# Mutating a nanobody against an ATP synthase subunit

The target is an ATP synthase F1 complex delta/epsilon subunit N-terminal domain-containing protein from Candidatus Acetothermia bacterium.

Target sequence: MAGYSLAQMNVRLIGAERQVFSGEATALYAQGTEGWFGILSRHAPAIFALEDAPLRIVTDSGEHVFRVRAGVVHVRRDEVVILADEVSEGA

Starting nanobody, numbered sequentially rather than by an antibody scheme: QVQLVESGGGLVQAGGSLRLSCAASGFTGPIYYLAWYRQAPGKEREWVAAILTLIGRTKYADSVKGRFTISRDNAKNTVYLQMNSLKPEDTAVYYCYVDSSGSYWGQGTQVTVSA

A model of the two together, with the target as the first chain:
């Protein structure tokens, strides 16, 4: 192999009642309150607010799409945790 | 090392109250989610209440809404579940759950509500 694969980050999506998603991802895209944003591996630490927004998690096996309400995205190192009042699958 | 130690369970009459505690220690990263779950004999474990810490919001299962209150004391690193107006159907083992750098469960504390 070339010595590198696509860099991974650990993504966890936690709704009020349970963890809805846990896995490695290459990218996360979401519609924040100020527009769309993307998170890749080694993103600087950050917190983004989500009011009622689509959230896309891109993995090696495909793309997972959720809709989250009243949430935040917390980025720290290669950990991305999304907390939300409500989570449903699909945009 | 991460430790979750529950206490406060016991036997109580219907209509009574109990306060459960969960002392949490050994976490090295942010705590994102604090919750109580319960499991009655022969049933699946069910969610009861949660604190979404970064949002600062509490959420409750419909079956306990208005009767139970989840809260947190950051200075003591302790999570509470105040249970009022208890019913026999609240009888279960109650588990503390924390999501931080990983998912952690307490050992459980028994709550028994007699008619």
């Amino acid at each position: 192999m070339a010595g590198y694969s696509l860099a991974q980050m650990n993504v966890r999506l936690i709704g009020a009642e349970r963890q809805v998603f846990s896995g490695e991802a290459t990218a996360l895209y979401a519609q924040g309150t100020e527009g769309w944003f993307g998170i890749l591996s080694r993103h600087a630490p950050a917190i983004f607010a989500l009011e009622d927004a689509p959230l896309r998690i891109v993995t090696d096996s495909g793309e997972h799409v959720f809709r989250v309400r009243a949430g935040v995205v917390h980025v720290r190192r290669d950990e991305v945790v999304i907390l939300a009042d409500e989570v449903s699958e699909g945009a | 090392q991460v430790q979750l130690v529950e206490s406060g369970g016991g036997l109580v009459q219907a209509g009574g109250s109990l306060r459960l505690s969960c002392a949490a220690s050994g976490f090295t990263g942010p705590i994102y989610y604090l919750a109580w779950y319960r499991q009655a004999p022969g049933k699946e474990r069910e969610w009861v209440a949660a604190i979404l810490t970064l949002i600062g919001r509490t959420k409750y299962a419909d079956s306990v809404k208005g009767r139970f209150t989840i809260s947190r004391d950051n200075a003591k690193n302790t999570v509470y579940l105040q249970m009022n107006s208890l019913k026999p159907e609240d009888t279960a083992v109650y588990y503390c759950y924390v999501d931080s750098s990983g998912s952690y469960w307490g050992q459980g504390t028994q709550v028994t509500v007699s008619a």

All structures and binding effects described here are computed, not measured.

## P30L/L52V/G102P

What does P30L/L52V/G102P do to the starting nanobody? P30 rests on the target's R76, L52 packs against A16, L83 and A84, and G102 grazes R12.

The mutant is predicted to impair binding severely, with no reliable placement on the target. Valine may be too short, or proline may strain CDR3, but the effects cannot be separated.

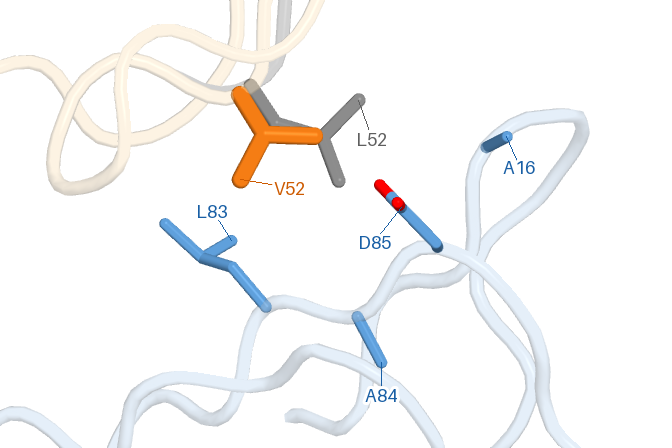
L52V near the target's A16, L83 and A84, with the old side chain gray, the new one orange and target residues blue. Throughout, dashed lines are the polar contacts of just the one model drawn; some don't hold up in repeat predictions, and the text doesn't count them.

## L52Y/L54F/S100F

How do aromatic rings fare at these positions? Alongside L52, L54 lies against the target's V72, H74 and L83, while the S100 backbone hydrogen-bonds to R12.

This is a far poorer predicted binder, lacking a credible pose. The rings may crowd a surface that leucine fits.

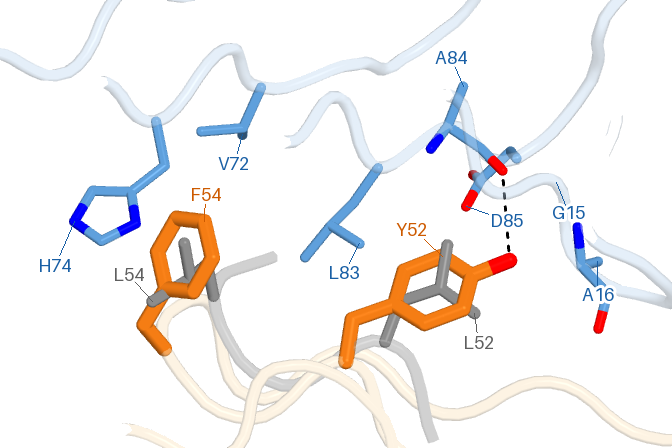
L52Y/L54F beside the target's A16, V72, H74 and L83.

## D99I

What happens when CDR3 trades a charge for a hydrocarbon? D99 forms a salt bridge with the target's R12 and touches I14.

D99I is predicted to improve binding and becomes the parent. Isoleucine packs against the target's R12, I14 and Q19. The binder's S101 gains a backbone hydrogen bond to R12, although L52 loses contact with A16. The broader packing probably offsets the missing salt bridge.

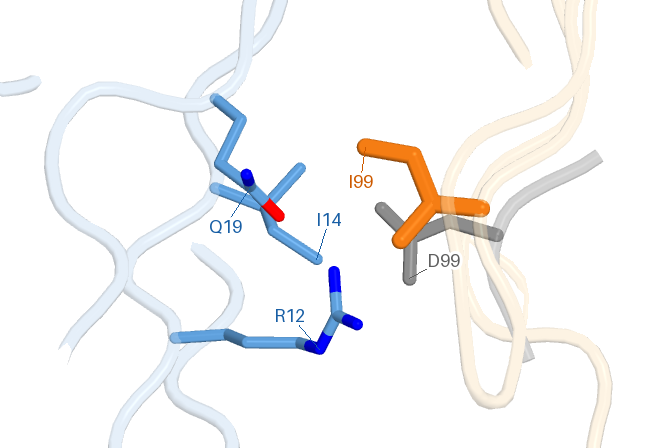
D99I with the target's R12, I14 and Q19.

## Y32W/I99M/S100E

What about Y32W/I99M/S100E? Y32 sits against the target's H74 and V81, I99 covers R12, I14 and Q19, and S100 only brushes R12.

The combination is predicted to be highly damaging, and its binding geometry is uncertain. Tryptophan's bulk or methionine's flexibility could be responsible, though neither is tested alone.

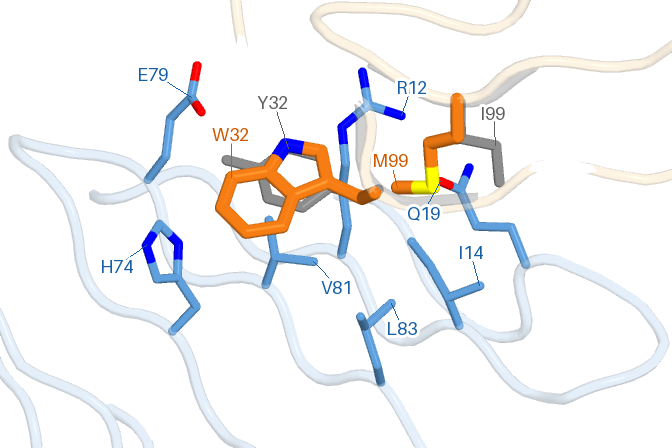
Y32W/I99M, overlaid on the parent's pose, near the target's R12, I14, H74 and V81.

## A50L/I55T/G102D

How does the parent respond to A50L/I55T/G102D? I55 nestles against the target's V72, L83 and A84, while A50 and G102 skim A16 and R12, respectively.

Predicted binding falls sharply, leaving no dependable pose. One possible cause is threonine's hydroxyl facing a nonpolar patch; another is crowding by leucine at 50.

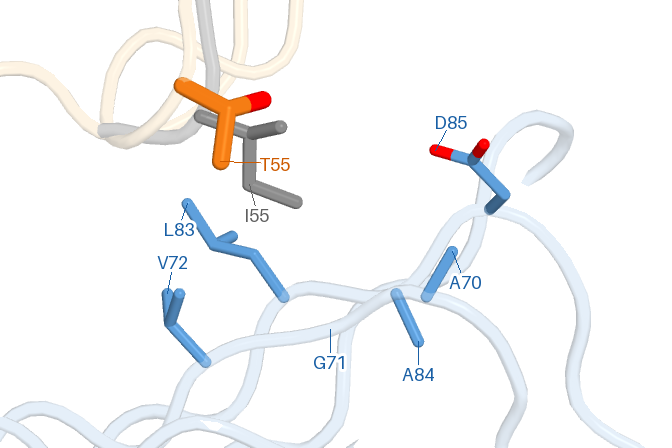
I55T, superimposed on the parent's pose, beside the target's V72, L83 and A84.

## Y33F/L54R/I99Y

Where does Y33F/L54R/I99Y lead? Y33 packs on the target's I14 and A16 and hydrogen-bonds to the A16 backbone. L54 meets V72, H74 and L83, and I99 meets R12, I14 and Q19.

The result is a much poorer predicted binder that cannot be placed with confidence. Phenylalanine lacks the hydroxyl and arginine brings charge to a largely hydrophobic spot, so several explanations compete.

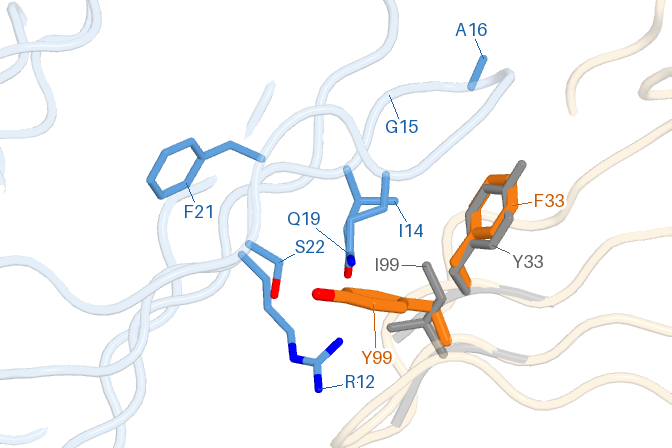
Y33F/I99Y, laid over the parent's pose, with the target's R12, I14, A16 and Q19.

## P30E/Y32L/Y33Q

What follows from rewriting CDR1? P30 contacts the target's R76, Y32 contacts H74 and V81, and Y33 engages I14 and A16.

These mutations are predicted to impair binding greatly, and no convincing complex emerges. Removing both rings may cost more than glutamate could gain near the target's R76.

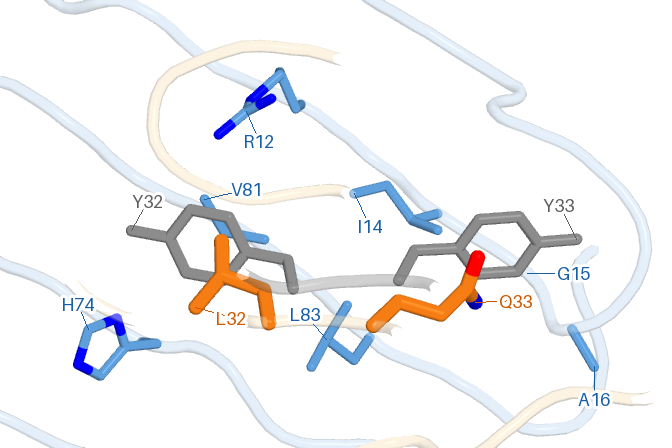
Y32L/Y33Q facing the target's I14, A16, H74 and V81.

## Y32N/I55Y/R57N

What is the effect of Y32N/I55Y/R57N? Y32 leans on the target's H74 and V81, and I55 on V72, L83 and A84. R57 salt-bridges to D85 and hydrogen-bonds to the A70 backbone.

A large loss of binding is predicted, with the pose unresolved. Asparagine cannot form that salt bridge, but the changed packing at 32 and 55 could matter as much.

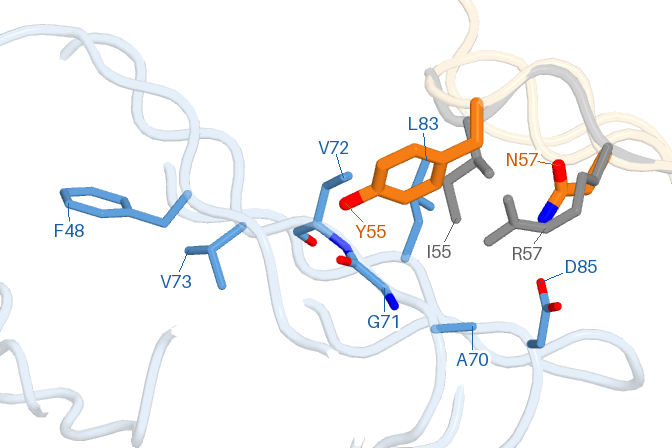
I55Y/R57N, set onto the parent's pose, near the target's A70, V72, L83 and D85.

## P30T

What does threonine do in place of P30, which rests on the target's R76?

P30T is predicted to be tolerated, with essentially no change, so the parent stays. Threonine just reaches the target's H74, and the binder's I99 stops packing on R12. The proline contact appears dispensable.

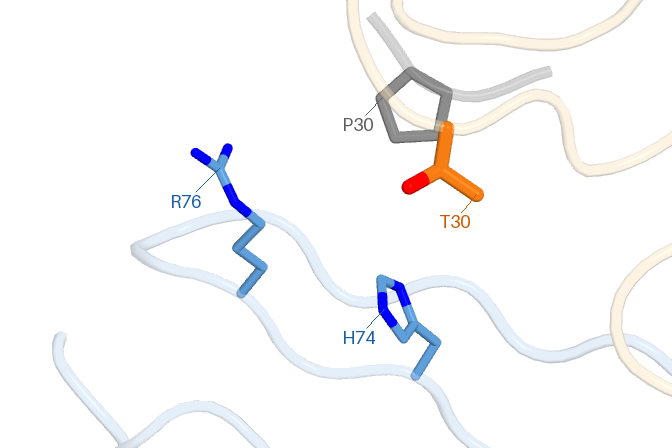
P30T near the target's H74 and R76.

## P30W

And what if that same proline, against the target's R76, becomes tryptophan?

Predicted binding is again about level, and the parent is kept. The ring packs on the target's H74, while the binder's I99 again loses its packing on R12. Tolerance of such different sizes suggests a roomy edge of the interface.

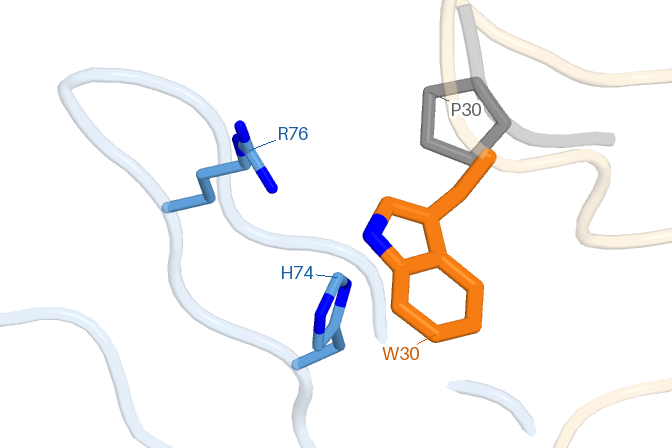
P30W alongside the target's H74 and R76.

## Y33W

How does a larger ring behave at 33? The tyrosine packs against the target's I14 and A16 and hydrogen-bonds to the A16 backbone.

Y33W alone is predicted to be severely damaging, yielding no trustworthy pose. Tryptophan may be too wide here, or unable to aim its donor at the target's backbone.

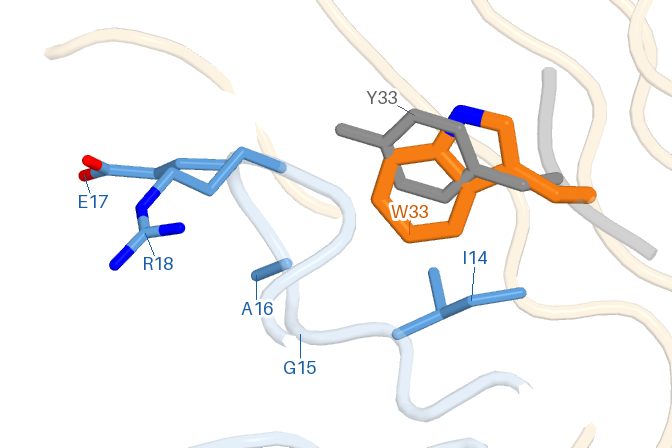
Y33W by the target's loop from G15 to R18.

## I55L

Does moving a methyl branch matter? I55 touches the target's V72, L83 and A84.

I55L gives a better predicted binder and joins D99I in the new parent. Leucine keeps those contacts and adds the target's G71. Branching farther from the backbone may fit this patch more closely in this background.

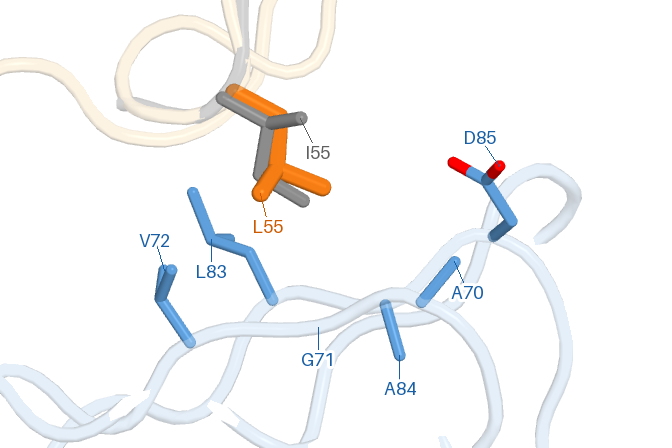
I55L against the target's G71, V72, L83 and A84.

## L52Y

What does L52Y do by itself? In this parent, L52 packs on the target's A16.

The mutation is predicted to impair binding drastically, with no well-defined complex. There is probably too little room for a ring, which could also account for the earlier L52Y/L54F/S100F result.

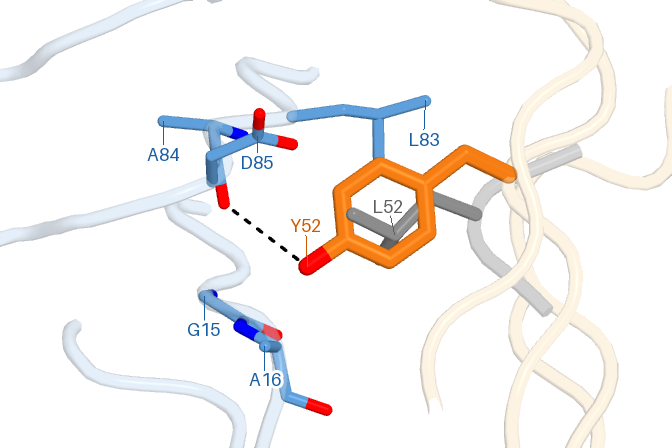
L52Y near the target's A16, L83 and A84.

## Y33K/G56D/I99D

What comes of Y33K/G56D/I99D? Y33 contacts the target's I14 and A16, including the A16 backbone. G56 has no lasting target contact, and I99 packs on R12, I14 and Q19.

The trio is predicted to be advantageous and is carried forward. K33 retains the packing and hydrogen-bonds to the backbones of the target's G15 and A16. D99 restores the R12 salt bridge, while D56 has no steady partner.

Elsewhere, the binder's P30, A50 and L52 gain packing on H74, A16 and L83, respectively. Its R57 loses the hydrogen bond to A70, and S101 and S103 lose theirs to R12.

Lysine's slim chain and terminal amine plausibly suit the loop's backbone carbonyls, but no mutation can be credited individually. Since replacing D99 was favorable earlier, the preference there may depend on its neighbors.

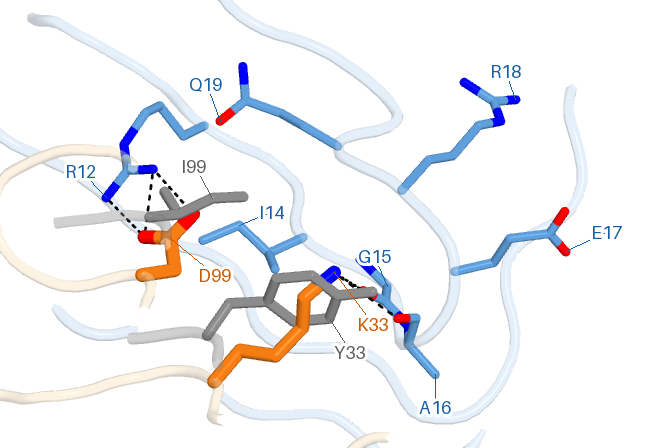
Y33K/I99D with the target's R12, I14, G15 and A16.

## L55I

How does isoleucine compare at 55 now? L55 spans the target's A70, G71, L83, A84 and D85.

L55I leaves predicted binding about unchanged, so leucine stays. Isoleucine touches the target's G71, V72 and D85. The contacts do not explain why leucine's earlier advantage disappears.

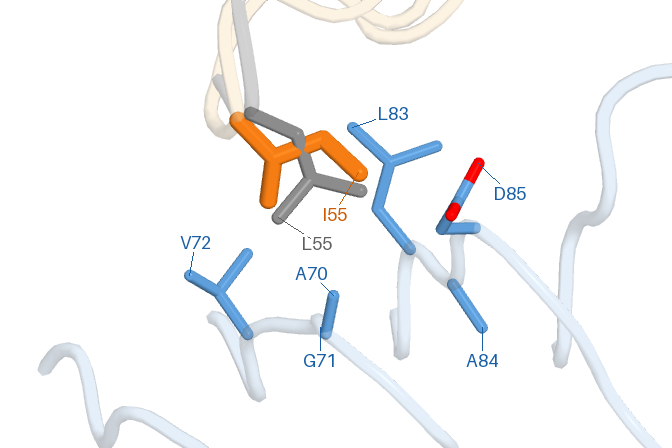
L55I beside the target's G71, V72, L83 and D85.

## Y32I/K33E/L52S

What does Y32I/K33E/L52S bring? Y32 packs on the target's H74 and V81 and hydrogen-bonds to H74. K33 bonds to the G15 and A16 backbone, and L52 touches A16 and L83.

This mutant is a far poorer predicted binder, with no reliable orientation. Glutamate cannot donate lysine's hydrogen bonds, and the smaller residues probably sacrifice packing, so the cause remains ambiguous.

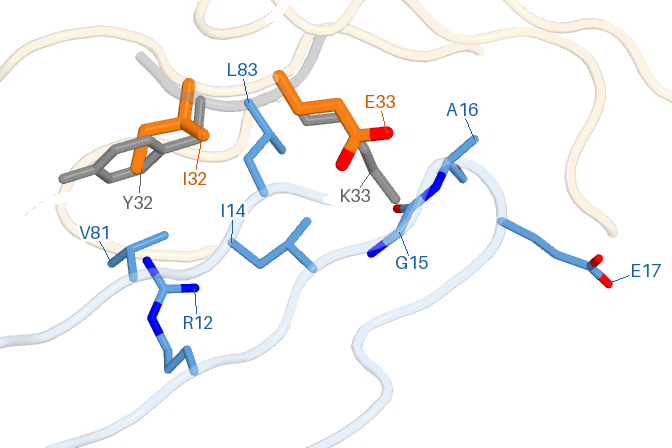
Y32I/K33E, mapped onto the parent's pose, near the target's I14, G15, A16 and V81.

## What the target wants

The best design carries Y33K/I55L/G56D, with D99 restored. It has a confidently modelled interface and is a far better predicted binder than the start.

Its sequence: QVQLVESGGGLVQAGGSLRLSCAASGFTGPIYKLAWYRQAPGKEREWVAAILTLLDRTKYADSVKGRFTISRDNAKNTVYLQMNSLKPEDTAVYYCYVDSSGSYWGQGTQVTVSA

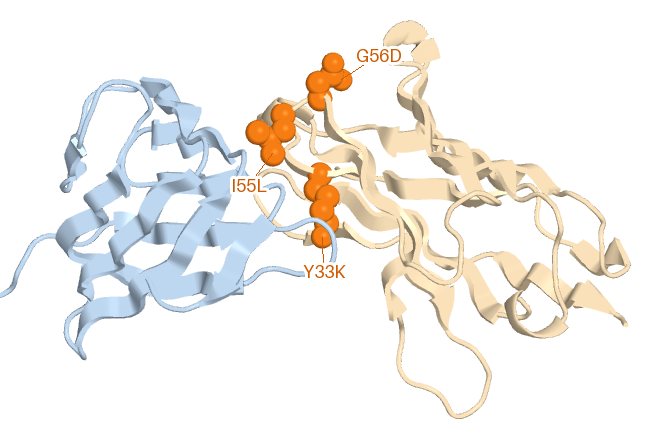
The whole complex, with the target pale blue, the binder pale orange and side chains that differ from the start as orange spheres.

The predictions favor aliphatic side chains at binder positions 52, 54 and 55, covering the target's surface around L83. Leucine serves at all three, and isoleucine can match it at 55.

At the target's G15 to E17 loop, they favor backbone hydrogen bonds, supplied by the binder's K33 and framework residues Y37 and W47. The binder's Y32 meets H74 and V81, and its positively charged R57 and K59 pair with D85, though these are never tested individually.

Binder position 99 can meet the target's R12 with aspartate or isoleucine, depending on context, and position 30 is permissive. The clearest things to avoid are tryptophan at 33 and tyrosine at 52, each predicted to be severely damaging alone. Every mutant replacing Y32 or L54 also has much weaker predicted binding, but always carries other mutations.